Substitutions in an antibody Fv directed at a DUF6471 domain protein

A lysine in a loop between two helices is the most distinctive residue of this site on the DUF6471 domain-containing protein from Alteromonadaceae. Arginines lie nearby, and the helix after the loop also presents acidic side chains. All structures and changes in binding described here came from computational prediction, and none was measured experimentally.

Target sequence: MDRNQWRMAVQRIVRSEMSIRGVKYQGLSDRLAEVGIDQTADNLRNKVNKGILGADLLLQILFVLNARALSVETIASVLDEHE

Starting Fv: VH: EVQLVESGGGLIQPGGSLRLSCVVSGFTIDDYYMSWIRQAPGKGLEWVSVILDEDNTHYADSVKGRFTISRDSSQNTLYLQMNSLRAEDTAVYYCARDNGSFYAWGQGTLVTVSS VL: DIQMTQSPSPLSASVGDRVTITCQASQDLGKSRNWYQQKPGKAPKLLIHDTSKLQAGVPSRFSGSGSGTDFTFTISSLQPEDIATYYCQQSGNFTYTFGGGTKVEIK

Co-folded model of the target and the binder:
Amino acid sequence: MDRNQWRMAVQRIVRSEMSIRGVKYQGLSDRLAEVGIDQTADNLRNKVNKGILGADLLLQILFVLNARALSVETIASVLDEHE
Amino acid sequence: EVQLVESGGGLIQPGGSLRLSCVVSGFTIDDYYMSWIRQAPGKGLEWVSVILDEDNTHYADSVKGRFTISRDSSQNTLYLQMNSLRAEDTAVYYCARDNGSFYAWGQGTLVTVSS
Amino acid sequence: DIQMTQSPSPLSASVGDRVTITCQASQDLGKSRNWYQQKPGKAPKLLIHDTSKLQAGVPSRFSGSGSGTDFTFTISSLQPEDIATYYCQQSGNFTYTFGGGTKVEIK
């Protein structure tokens, strides 16, 4: 699997959790700010759309979204979506 | 300061139409999901509709086909077009900012549907 | 349609009492489980979001917990200003459902 498939998996995981929570990028920025993490909506949108964000930011995002457990099975499922 | 101000409520006969407005300030309506929630006199809260963007809207079954949610980004205003009104649509209508919960609300506008 | 069963309704308690309100959903829509307070003639106010997270400025005597289809709201020591109607709410995948409400009164 190439790097682009992994970047698409990151994007899909984050967007899925945002959709489940009813959260747009400004809302995500607001939630991060509540726990002392400064990220603009534009920065978040750009990083998530490219699937290029640090592992710490990914964890912070999943934390403030109250995300479901992220298992290896879930990651494999997202990669199998072929896009 | 975040503010949401509803207007356009009033007394209307069954079968009539009414358009509600919600002017917001302190944030851009495009940045959040926006919803209408209603409350019949002496009753509980009922979600009515949500807009994510102009092409992505959802409705409670009780209002599908009769109500249309929309927005005007240039005026920072949310709308609810209500057609074919029924007595059971009588309620105070609130607009609310949604980020997974309804954490900012207007004060509501009363719609009374009565012969 | 998701059904939300909220109990008790109504509830009468004394100042200082621990008050617990429960909510049961017919389906688990996800993790957005919220509690609102509404006083007569006023818009609802969000107290708790995402099951257990207090909204800024909300007193610590309010708390929430739960999992799956069952979640609870607790006032650890009821105060006179807590007279209100409380609503649970679940949202997910563009489905939004409120419980029927619990009117809390002081004896």

Residues are numbered sequentially along each chain. Those marked VH or VL belong to the antibody, and all others to the target. In the starting model, CDR-H1 and CDR-H2 met Lys24, CDR-H3 ran along the stretch from Arg21 to Arg31, and VL Asp50 paired with Arg31. Each design was made from, and compared with, the best one so far, called the working design.

1. VH L52E raised computed binding. In CDR-H2, VH Leu52 had made only a backbone-mediated hydrogen bond with Lys24. Glutamate kept that bond and also packed against the lysine, while VH Tyr33 gained contact with Val23. A long acidic side chain plausibly suited this positively charged neighbor, although no salt bridge appeared. This became the working design.

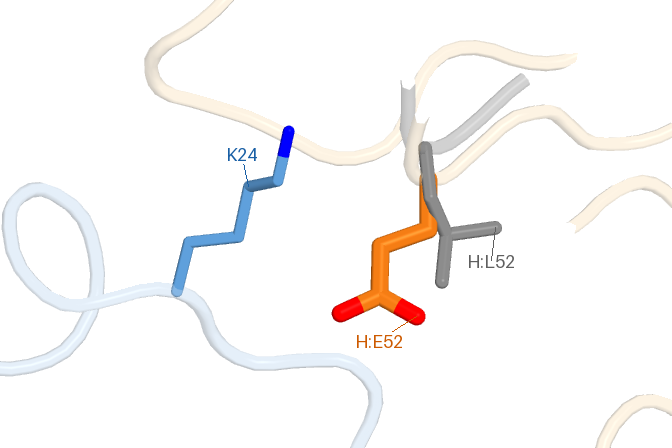
VH L52E beside Lys24, with the old side chain in gray, the new one in orange and target residues in blue. Here and below, any dashes link polar atoms that lie close in one sampled model; the description keeps to bonds found in a majority of the models.

2. VH Y32F + Y33E + N99D was expected to hurt severely, and no reliable complex emerged. In CDR-H1, VH Tyr32 had rested on Gln26, Gly27 and Asp30 and hydrogen-bonded to Asp30, while VH Tyr33 covered Gly22 through Lys24. VH Asn99 in CDR-H3 had bonded to the Gly27 backbone. The design removed a hydroxyl, an aromatic ring and an amide donor together, so their separate costs remained unknown.

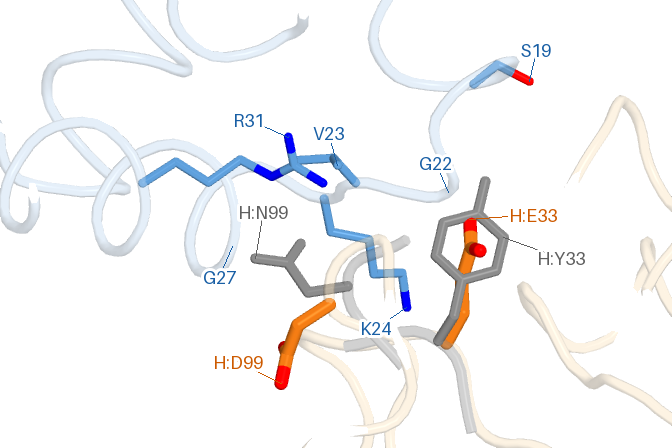
VH N99D and Y33E overlaid on the earlier pose, near Gly22, Val23, Lys24, Gly27 and Arg31.

3. With VH N99S, computed binding fell sharply and the Fv could not be placed with confidence. VH Asn99 had packed against Val23 and Gly27, bonded to the Gly27 backbone and made a backbone-mediated bond with Arg31. Serine was probably too short to reproduce the fit and hydrogen bonding of the amide.

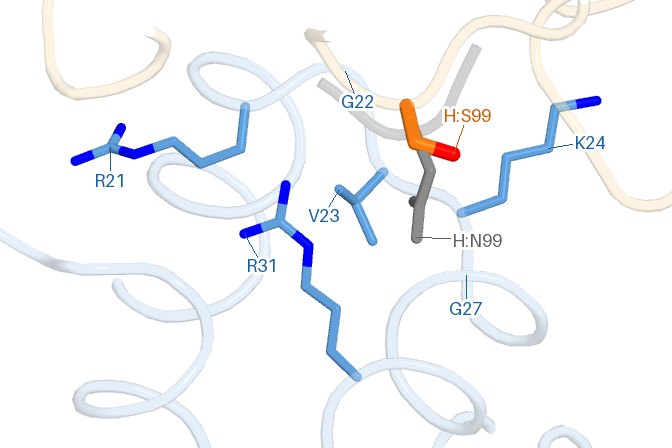
VH N99S among Arg21, Gly22, Val23, Lys24, Gly27 and Arg31.

4. VL F94L was expected to help. This CDR-L3 position lay at the edge of the interface, where phenylalanine had grazed Ser19 and leucine grazed Ile20. A smaller aliphatic side chain may have sat more easily there, but such faint contacts did not explain the gain. The substitution was carried forward.

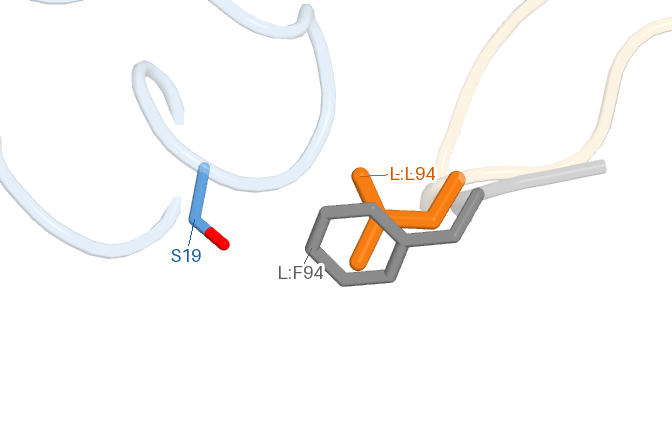
VL F94L next to Ser19.

5. VL G92D left computed binding essentially unchanged. Both glycine and aspartate at this CDR-L3 position only brushed Ile20, and the new charge found no partner. Hydrogen bonds appeared elsewhere, from VH Tyr103 to Asp30 and from VL His49 to Glu34, without a net benefit. The working design stayed as it was.

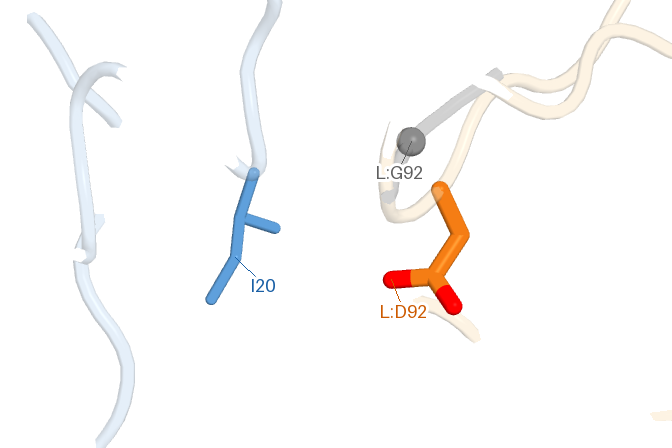
VL G92D next to Ile20.

6. Computed binding dropped steeply with VH E54D, which gave no dependable bound model. VH Glu54 in CDR-H2 had made no persistent contact with the target, and the substitution preserved its charge, so the contacts offered no explanation. An effect on the shape of the loop carrying VH Glu52 was one possibility.

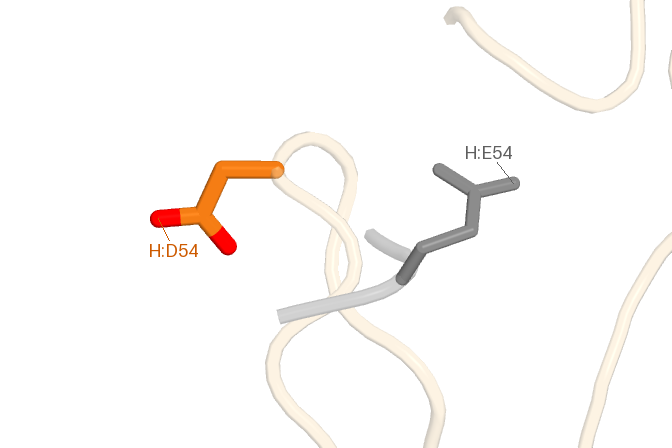
VH E54D overlaid on the earlier pose, with no target residue close enough to be shown.

7. VH Y32N was expected to hurt badly, and the position of the Fv became uncertain. In the working design, VH Tyr32 had lain against Gln26 and hydrogen-bonded to Asp30. Asparagine can also donate hydrogen bonds, but it probably lacked both the reach to Asp30 and the broad ring needed to cover the helix surface.

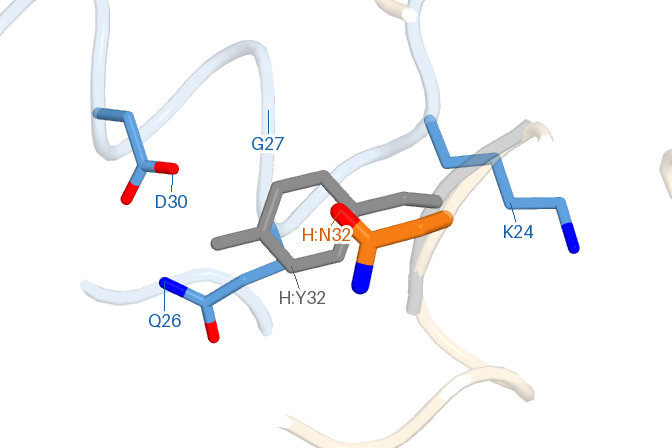
VH Y32N overlaid on the earlier pose, near Lys24, Gln26, Gly27 and Asp30.

8. VH D30Y + Y33S + VL K31I sent computed binding far down, with no credible complex. VH Asp30 had formed a backbone-mediated bond with Lys24, VH Tyr33 had covered Gly22 through Lys24, and VL Lys31 in CDR-L1 had packed against Ile20. Losing both an acid and a ring near Lys24 was a plausible cause, but the effects could not be separated.

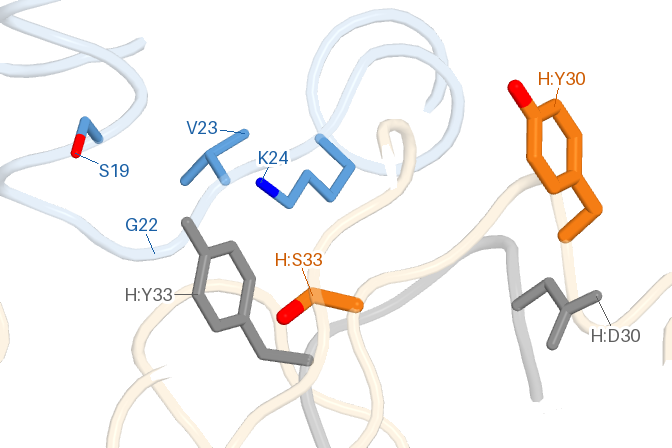
VH Y33S and D30Y near Ser19, Gly22, Val23 and Lys24.

9. VH E52Q + D98E + VL N93L lowered computed binding. VH Gln52 kept the backbone-mediated bond with Lys24 but no longer packed against it, and VH Tyr33 lost Val23. VH Glu98 only skimmed Arg21 and Gly22. In CDR-L3, the backbone-to-backbone bond between VL Asn93 and Ile20 gave way to faint leucine contacts with Ser19 and Ile20. New packing and backbone-mediated bonding between VL Lys31 and Arg21 did not compensate.

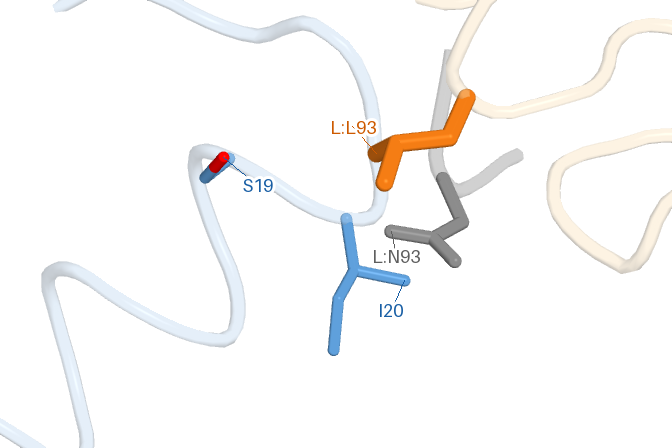
VL N93L beside Ser19 and Ile20.

10. On its own, VH E52Q was also expected to hurt. The backbone-mediated bond with Lys24 again survived, while packing against the lysine and the contact between VH Tyr33 and Val23 disappeared. These were the contacts gained in design 1. Because glutamine is almost the same size as glutamate, the result suggested that the negative charge helped hold this part of the Fv against Lys24.

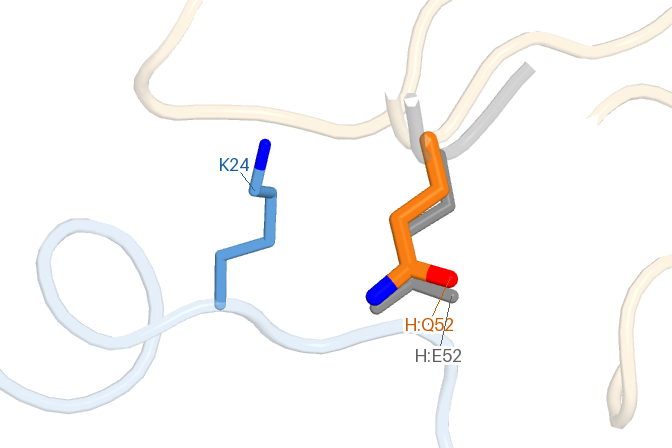
VH E52Q beside Lys24.

11. VL D50H produced a large fall in computed binding. In CDR-L2, VL Asp50 had formed a salt bridge with Arg31 and a hydrogen bond with Asn66. Histidine packed against Arg31 and hydrogen-bonded to it, but lost both the charge pairing and the link to Asn66. Contact with the arginine was apparently a poor replacement for complementing its charge.

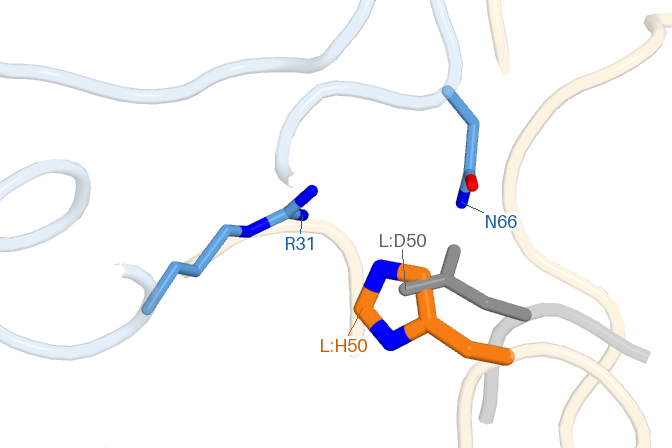
VL D50H with Arg31 and Asn66.

12. VH E52D was expected to hurt greatly, and no trustworthy binding arrangement was found. Aspartate retained the charge of VH Glu52, which had packed against Lys24, but was one methylene shorter. Taken with the leucine and glutamine results, this suggested that the position needed length as well as charge. A carboxylate held closer to the backbone may also have disturbed the loop.

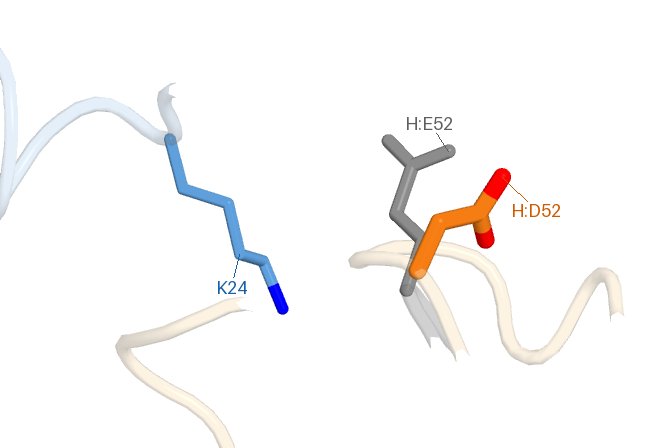
VH E52D beside Lys24.

13. Computed binding went down with VL D50Q. Glutamine made only glancing contact with Arg31 and Val64, in place of the salt bridge to Arg31 and the hydrogen bond to Asn66. Both replacements at this position thus pointed to the value of the carboxylate, although the contacts did not show why histidine had cost more.

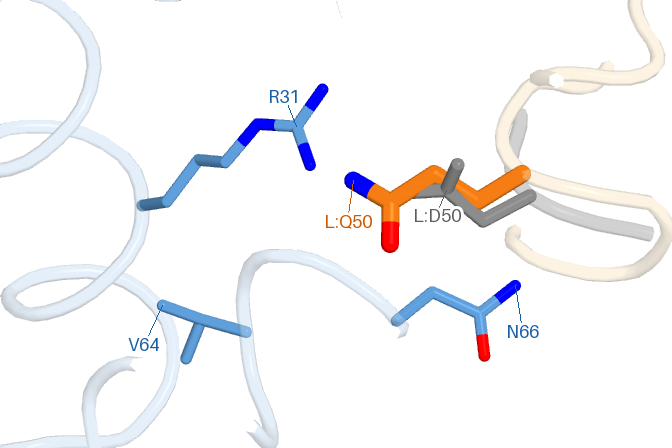
VL D50Q among Arg31, Val64 and Asn66.

14. Computed binding went up with VH D98A. Aspartate and alanine at this CDR-H3 position both made only marginal contact with Gly22, so no new interaction accounted for the gain. The substitution may have removed a charge that had no partner on the target, or eased the loop that presented VH Asn99. It joined the working design.

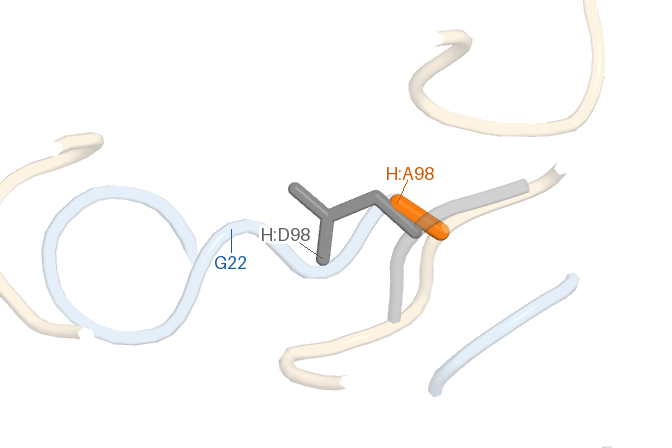
VH D98A next to Gly22.

15. VH Y32E + Y33R + VL L94Y was expected to hurt heavily and yielded no convincing complex. It replaced VH Tyr32, which had bonded to Asp30, with an acid, and VH Tyr33, which had packed against Gly22 through Lys24, with a base. Each could have met a like charge while giving up aromatic packing. VL Leu94 had only lightly touched Ser19, Ile20 and Gly22, and no substitution could be singled out.

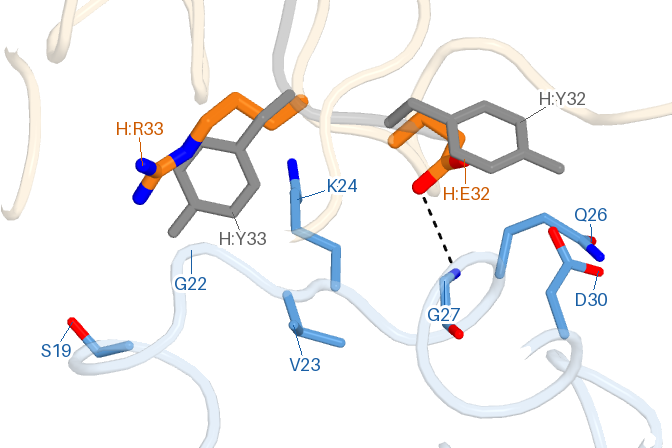
VH Y32E and Y33R near Gly22, Val23, Lys24, Gln26, Gly27 and Asp30.

16. VH F102L + Y103P + VL G92D was expected to help. Neither new residue at the end of CDR-H3 made steady contact with the target, and the slight contact of VH Tyr103 with Asp30 was lost. VL Asp92, however, now formed a salt bridge with Arg21. Since VL G92D alone had made no difference in design 5, the VH substitutions, or the intervening VH D98A, may have allowed this pairing. All three substitutions were kept, with the credit unresolved.

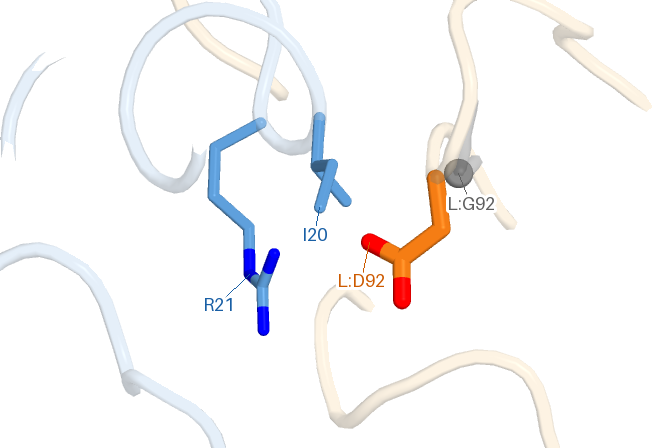
VL G92D with Ile20 and Arg21.

17. VL K31I reduced computed binding. VL Lys31 had by now settled against Asn66, whereas isoleucine packed against Arg21, and the salt bridge from VL Asp92 to Arg21 disappeared. The branched hydrophobic side chain may have drawn or pushed the arginine away from its acidic partner. The substitution was not retained.

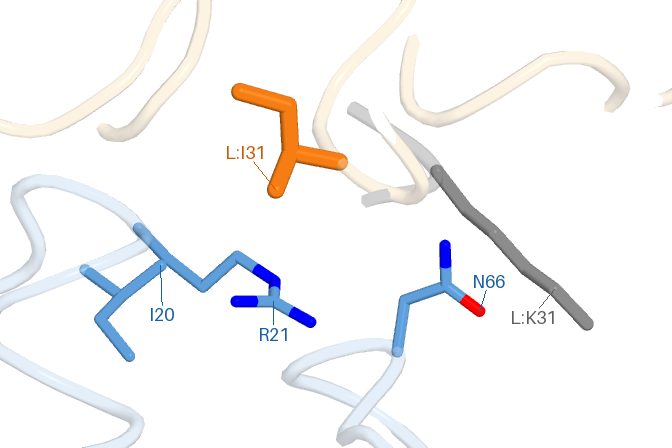
VL K31I among Ile20, Arg21 and Asn66.

Design 16 was the best overall, carrying VH L52E + D98A + F102L + Y103P and VL G92D + F94L. Its interface was modelled with confidence, and its computed binding was far above that of the starting Fv.

Final Fv: VH: EVQLVESGGGLIQPGGSLRLSCVVSGFTIDDYYMSWIRQAPGKGLEWVSVIEDEDNTHYADSVKGRFTISRDSSQNTLYLQMNSLRAEDTAVYYCARANGSLPAWGQGTLVTVSS VL: DIQMTQSPSPLSASVGDRVTITCQASQDLGKSRNWYQQKPGKAPKLLIHDTSKLQAGVPSRFSGSGSGTDFTFTISSLQPEDIATYYCQQSDNLTYTFGGGTKVEIK

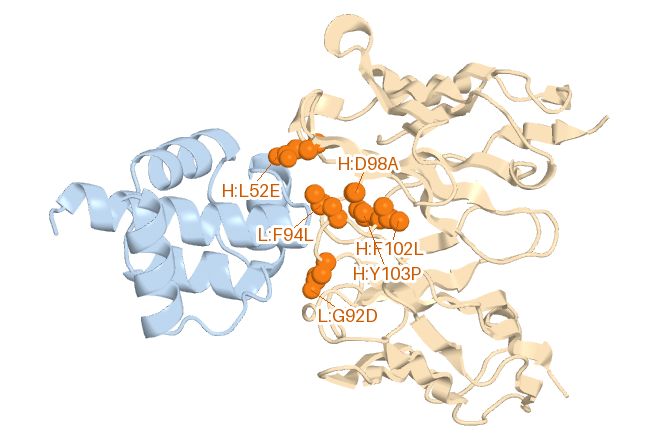
The final complex, with the target in pale blue, the Fv in pale orange and side chains that differ from the start as orange spheres.

The predictions favored well-placed acids opposite the basic residues of this target. Lys24 was best met by glutamate at VH 52, and Arg31 by aspartate at VL 50, which also bonded to Asn66. Aspartate at VL 92 paired with Arg21 only in some backgrounds, and lysine at VL 31 preserved that pairing where isoleucine did not.

Between these charges, the models favored tyrosine at VH 32 to cover Gln26 and Gly27 and bond to Asp30, and asparagine at VH 99 to bond to the Gly27 backbone. Tyrosine at VH 33 covered Gly22 through Lys24, though it was never replaced alone. Backbone-to-backbone bonds from VH Gly100 to Arg21 and Gly22, and from VL Asn93 to Ile20, further supported the interface. At positions with little contact, the smaller nonpolar residues VH Ala98 and VL Leu94 were preferred.

The predictions argued against neutralizing VH Glu52 or VL Asp50, shrinking VH Tyr32 or VH Asn99, and shortening glutamate to aspartate at VH 52 or VH 54, even though the latter made no steady contact with the target.